# Fitting a nanobody to a helical site on angiotensin-converting enzyme 2

A glutamate sits at the heart of this site, offering charge and hydrogen bonds beside a patch of leucines and aromatic rings. It belongs to a protein from the orchid subfamily Epidendroideae annotated as angiotensin-converting enzyme 2, and the sequence may represent a single domain.

Target: MSESPASYIRMVQHLIEKCLLHRMNKEECIDALNKHANIKPVITSTVWGELEKENGEFFEAYERERQNQTTEAKAAEKVIEEPARNED

Starting nanobody: QLQLVETGGGLVKPGGSLRLSCVVSGFPFSLLVLAWVRQAPGKELEWVSSIIISNGKTYYEDSVKGRFTISTDNAKNTLYLQMSSLKPEDTAVYYCARVMLFSGDLDYWGQGTQVTVSS

Residues are numbered sequentially along each chain, without an antibody numbering scheme. Every structure and outcome here is computed, and none has been confirmed by experiment.

At the start, the binder's CDR3 loop surrounds that glutamate, target E17, with a salt bridge from R98 and backbone hydrogen bonds from L101 and F102. In CDR1, binder F27, P28 and L31 together cover target L21, F58, A61, Y62 and E65. Each mutant is made from the best binder so far, called the working design, and compared with it.

## CDR1 and the CDR3 residues around target E17

The predicted affinity of G26P + L101T, set against the starting design, comes out behind. Binder G26 only grazes target R23, whereas binder L101 rests against target E17 and F58. The mutant has no reliable modelled pose, so its contacts are unknown. Threonine may be too polar beside the aromatic ring, or proline may distort CDR1.

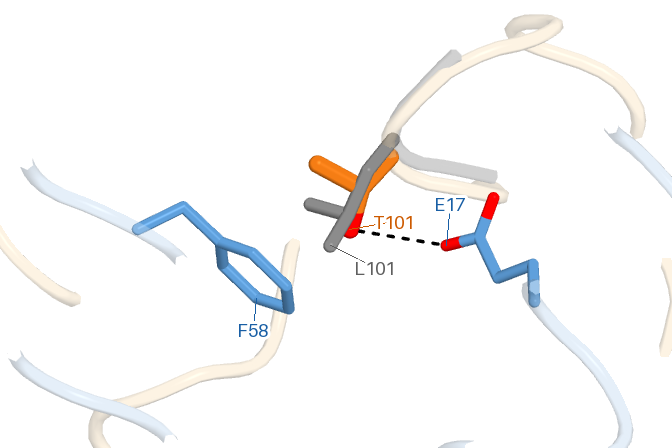
L101T beside target E17 and F58, with the old side chain in gray, the new one in orange and target residues in blue. In every panel, a dashed line is a polar contact in that particular model; the text follows the consensus of the predictions, so the two can differ.

F27Q + M100H appears highly detrimental to predicted binding. Binder F27 lies against target L21 and Y62, and binder M100 against target H14 and E17. The mutant cannot be placed with confidence, but both edits make a hydrophobic side chain more polar, which plausibly makes it costlier to bury.

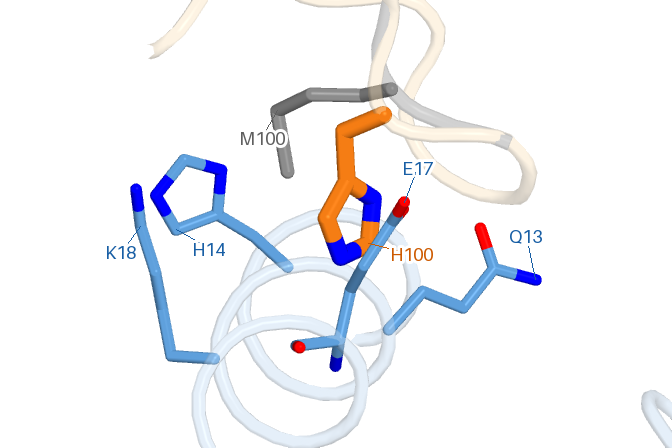
M100H, laid onto the earlier design's pose, near target H14, E17 and K18.

Judged against the working design, V33G + L101V has a firmer modelled hold. Binder V101 keeps the backbone hydrogen bond to target E17 and the contact with target F58, although it no longer packs against the glutamate. Binder position 33 makes no steady contact before or after. The pose shifts, bringing binder S54 and F102 onto target F58 and binder M100 onto target K18. Smaller side chains may let the loops settle differently, though neither edit can be credited alone. Both are carried forward.

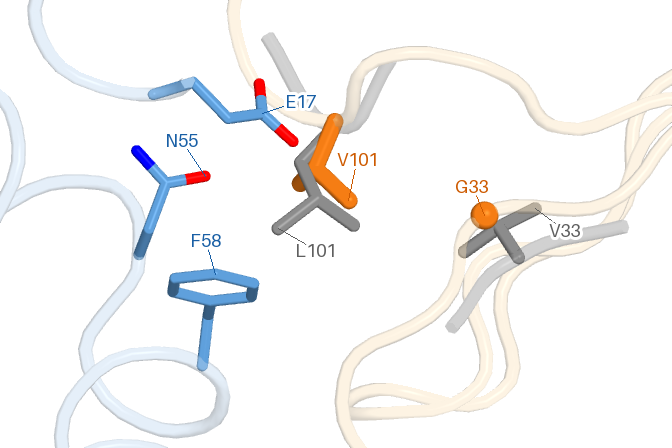
L101V and V33G, with target E17, N55 and F58.

Swap in M100A + V101G and the nanobody is predicted to end up a much weaker binder. In the working design, M100 stretches across target H14, E17, K18 and L21, while V101 covers target F58. No dependable pose emerges for the mutant. Trimming both side chains probably removes packing surface, and glycine may also loosen the backbone that bonds to target E17.

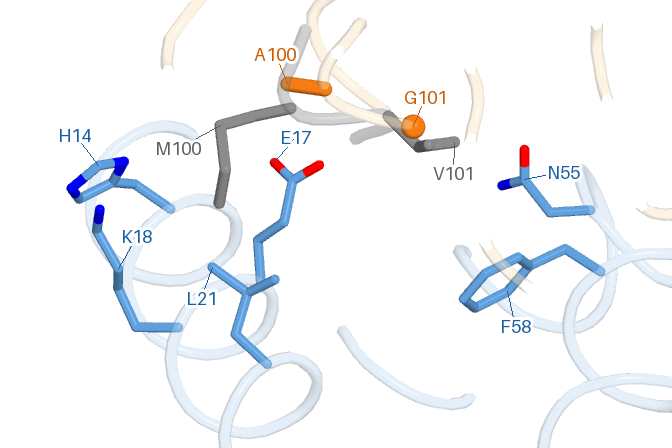
M100A and V101G, with target H14, E17, K18, L21 and F58.

## CDR2 and the span of CDR3

The computed affinity of N55K + R98W comes out far behind that of the working design. Binder N55, in CDR2, touches target E57, and binder R98 now only brushes target L21. Lysine might seem suited to a neighboring glutamate, yet the mutant has no trustworthy pose. These modest old contacts do not explain so large a loss.

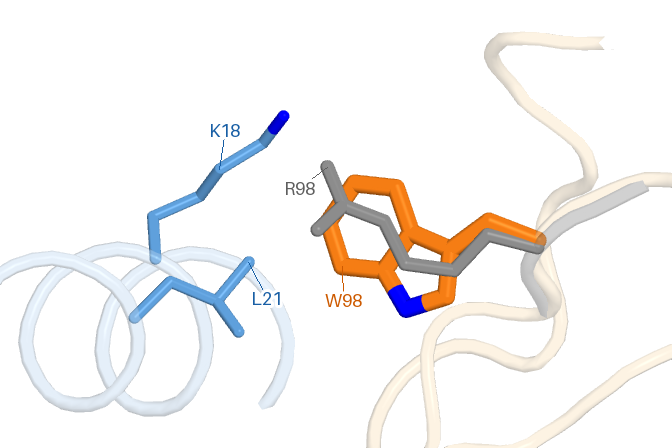
R98W, laid onto the earlier design's pose, near target K18 and L21.

R98S + S103I appears, in the prediction, very damaging to binding. Binder S103 donates or accepts a hydrogen bond at target H14, something an isoleucine side chain cannot do. With the mutant's placement uncertain, that is only one possible cause, since removing binder R98 could also alter how CDR3 is supported.

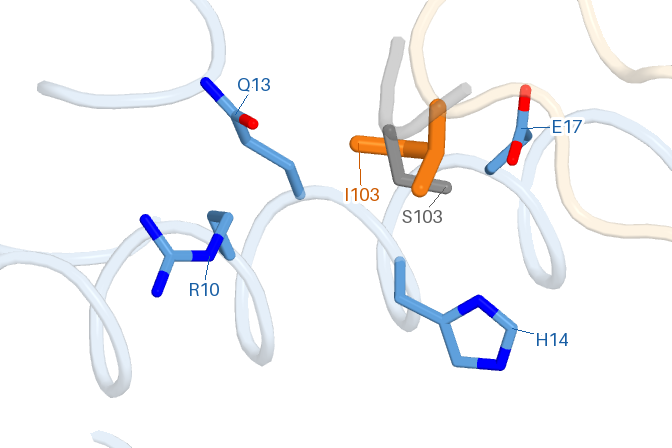
S103I among target R10, Q13, H14 and E17.

Compared with the working design, S54T + F102Y is expected to hold the target far more loosely. Binder S54 meets target E57 and F58, while binder F102 occupies a largely hydrophobic pocket formed by target E17, L20, L51, N55, F58 and F59. The mutant finds no convincing pose. The pocket may lack room or a partner for tyrosine's hydroxyl, although threonine's extra methyl could also crowd CDR2.

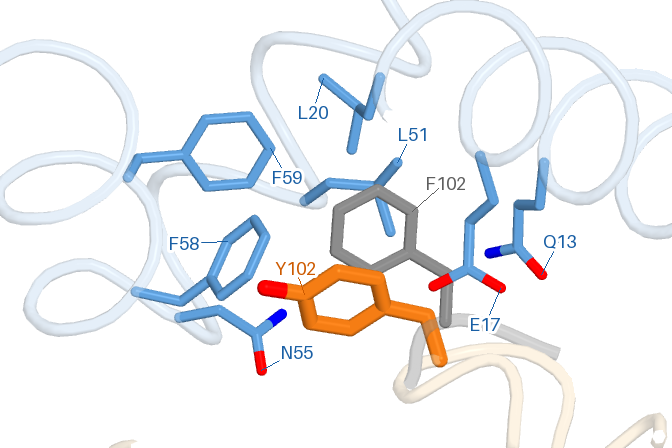
F102Y, with target E17, L20, L51, N55, F58 and F59.

With P28K + V101K swapped in, the nanobody ends up a far weaker binder by prediction. Binder P28 lies against target R23 and E65, and binder V101 against target F58. The new contacts cannot be assigned reliably. One lysine would bring positive charge near an arginine, and the other would replace a compact hydrophobic contact, so either could be responsible.

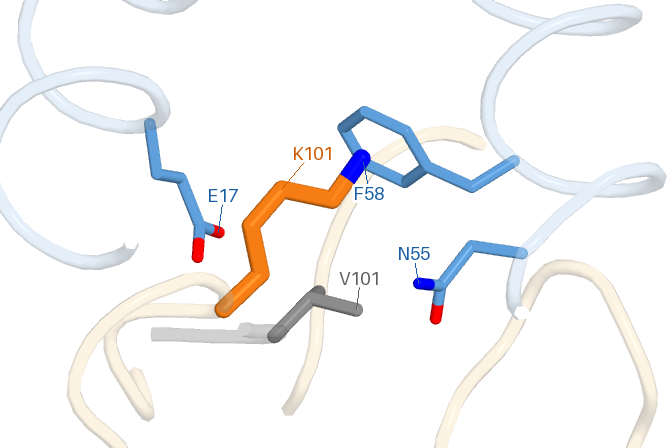
V101K, laid onto the earlier design's pose, near target E17, N55 and F58.

The predicted affinity of V101I + S103T, set against the working design, comes out far ahead. Binder I101 preserves the backbone bond to target E17 and offers a larger hydrophobic side chain to target F58. Binder T103 gives up serine's hydrogen bond to target H14 but nestles against target R10, Q13 and H14.

Elsewhere, binder D105 exchanges its contact with target H14 for a salt bridge to target R10, and binder F27 reaches target L20. The gain plausibly reflects this broader fit along the helix, though each edit's share is unknown. Both join the working design.

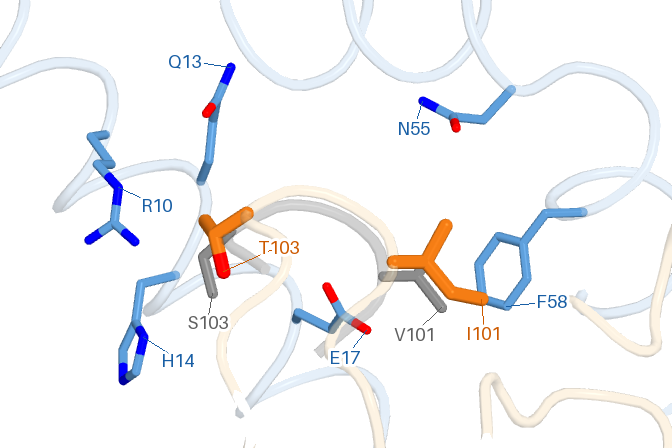
S103T and V101I, with target R10, Q13, H14, E17 and F58.

I101L + T103L appears strongly detrimental to modelled binding. Binder L101 keeps the same partners as isoleucine, but binder L103 loses target Q13. Binder F102 also slips off target F58, and the salt bridge from binder D105 to target R10 disappears, although binder R98 gains packing against target E17. Isoleucine and threonine branch next to the backbone, while leucine branches one carbon farther out, so side-chain shape may help position the neighboring residues.

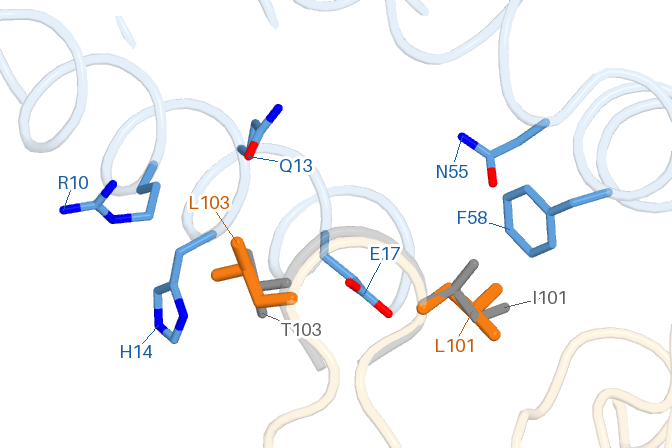
T103L and I101L, with target R10, Q13, H14, E17 and F58.

## The hydrophobic patch and its charged rim

Judged against the working design, L31W + R98F has a much looser computed hold. Binder W31 leaves target F58 and A61, keeps target Y62 and E65, and reaches target L21, R23 and R66. Binder R98 forms a salt bridge with target E17 in the working design, whereas F98 makes no steady contact. Binder F27, P28 and Y108 lose contacts too. The bulky tryptophan may displace its neighbors just as the charge pair is removed.

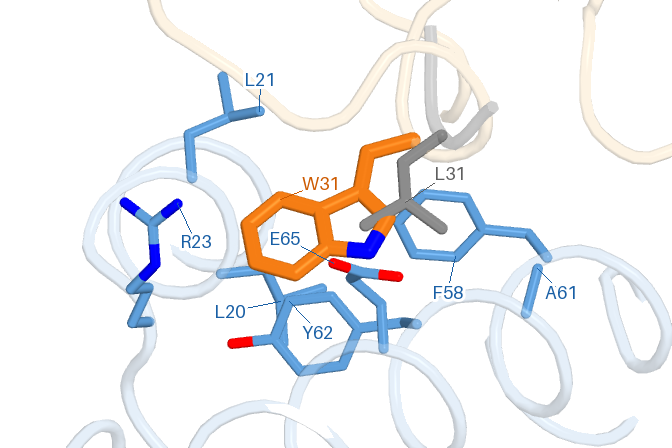
L31W, with target L21, R23, F58, A61, Y62 and E65.

Swap in F27E + F102I and the expected result is a much weaker binder. Binder E27 retains target L21 but loses L20. Binder I102 keeps its backbone bond and touches target Q13, E17 and L51, yet no longer reaches target L20, N55, F58 or F59. Binder R98 loses its salt bridge as well. New hydrogen bonds, from binder S30 to target E65 and binder N55 to target E57, apparently cannot make up for these losses.

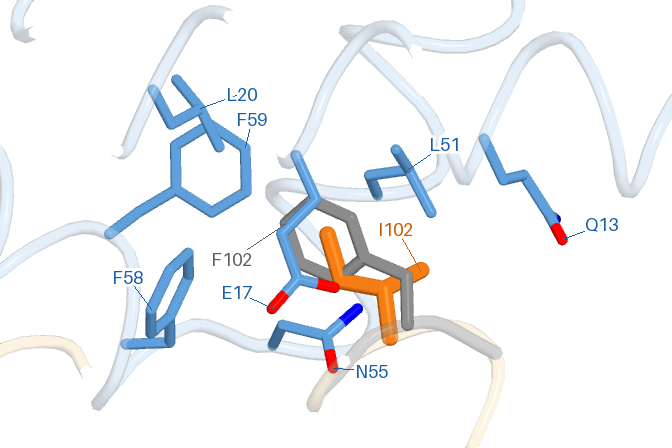
F102I, with target Q13, E17, L20, L51, F58 and F59.

The modelled affinity of N55H + Y108E falls far behind that of the working design. Binder H55 scarcely reaches target E57, and binder E108 trades tyrosine's contact with target L21 for a salt bridge to target K18. Binder F27 gains target Y62, while binder S54 loses target F58. A charge pair at the rim competes with water and may be worth less than the packing surrendered.

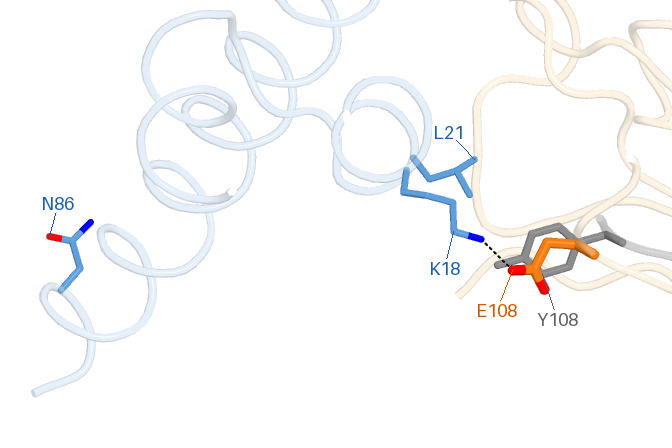
Y108E, with target K18 and L21.

L31F + M100G appears very harmful to predicted binding. Binder F31 keeps target A61, Y62 and E65, but both it and binder S54 are out of contact with target F58. Binder G100 only skims target E17, where methionine spans target H14, E17 and K18. Binder D107 gains a contact with target H14, which seems a poor substitute for the missing side chain.

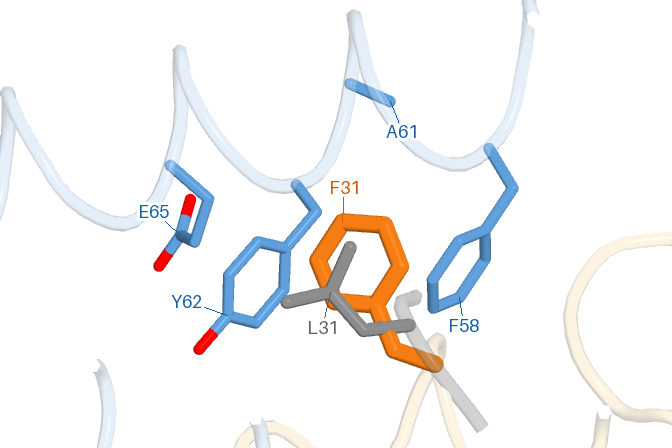
L31F, with target F58, A61, Y62 and E65.

Set beside the working design, M100I + D107G has a far looser predicted hold. Binder M100 and D107 both engage target K18, the first by packing and the second through a salt bridge. The mutant's pose is unresolved. Glycine cannot supply the charge, and isoleucine may lack methionine's flexible reach along the helix.

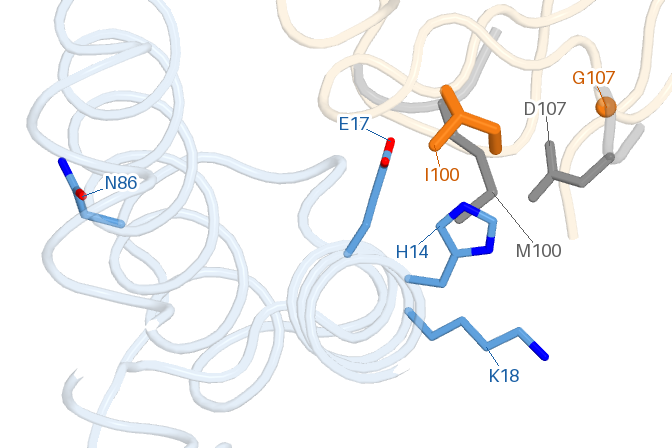
M100I and D107G, with target H14, E17 and K18.

Introduce L31F + I101A and the nanobody ends up, as computed, a much weaker binder. Binder A101 keeps the backbone bond to target E17, and binder R98 gains packing there, but binder positions 31, 54 and 101 all lose target F58. Uncovering that ring is a likely cause. L31F is never tested alone, so its own cost remains uncertain.

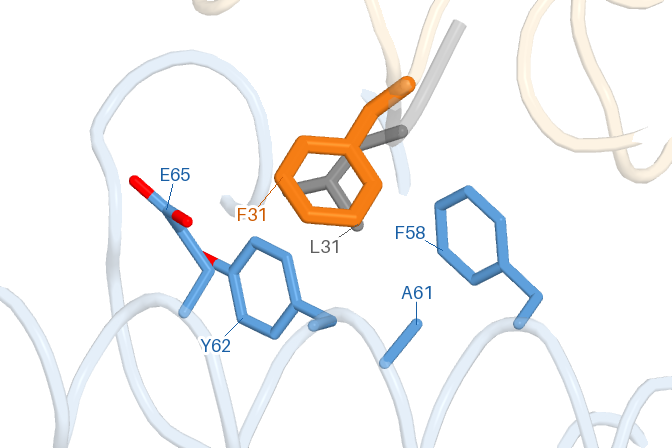
L31F beside target F58, A61, Y62 and E65.

## The whole interface

The best design overall is the V101I + S103T mutant, which also inherits V33G. Relative to the start it carries V33G + L101I + S103T, and its predicted binding is far stronger.

Final nanobody: QLQLVETGGGLVKPGGSLRLSCVVSGFPFSLLGLAWVRQAPGKELEWVSSIIISNGKTYYEDSVKGRFTISTDNAKNTLYLQMSSLKPEDTAVYYCARVMIFTGDLDYWGQGTQVTVSS

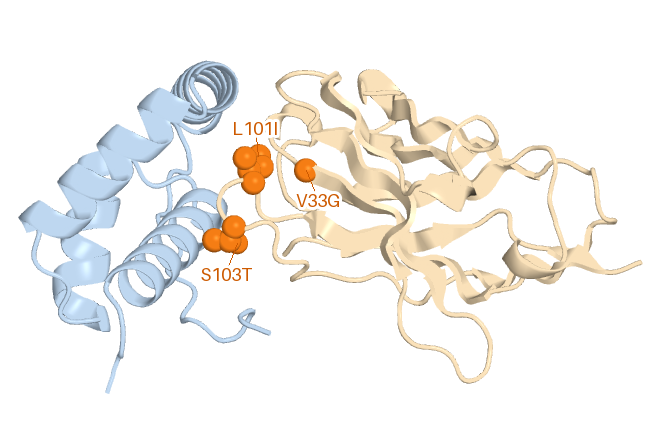
The final complex, with the target in pale blue, the binder in pale orange and side chains that differ from the start as orange spheres.

Because the edits come in pairs, preferences at single positions are inferences. The predictions favor a CDR3 whose backbone at positions 101 and 102 hydrogen-bonds to target E17, with closely fitted side chains around it. These are methionine at binder 100 along the helix, a hydrophobic residue branched near the backbone at 101 against target F58, phenylalanine at 102 in the pocket, and a small threonine at 103 beside target R10, Q13 and H14.

Around this core, they favor hydrophobic cover from binder F27, L31 and Y108, small polar residues at binder 54 and 55, and salt bridges from binder R98, D105 and D107 to target E17, R10 and K18, respectively. They disfavor putting polar or charged groups in place of hydrophobic contacts, cutting binder 100 or 101 down to alanine or glycine, enlarging binder 31 to an aromatic ring, and trading central packing for new polar bonds at the rim.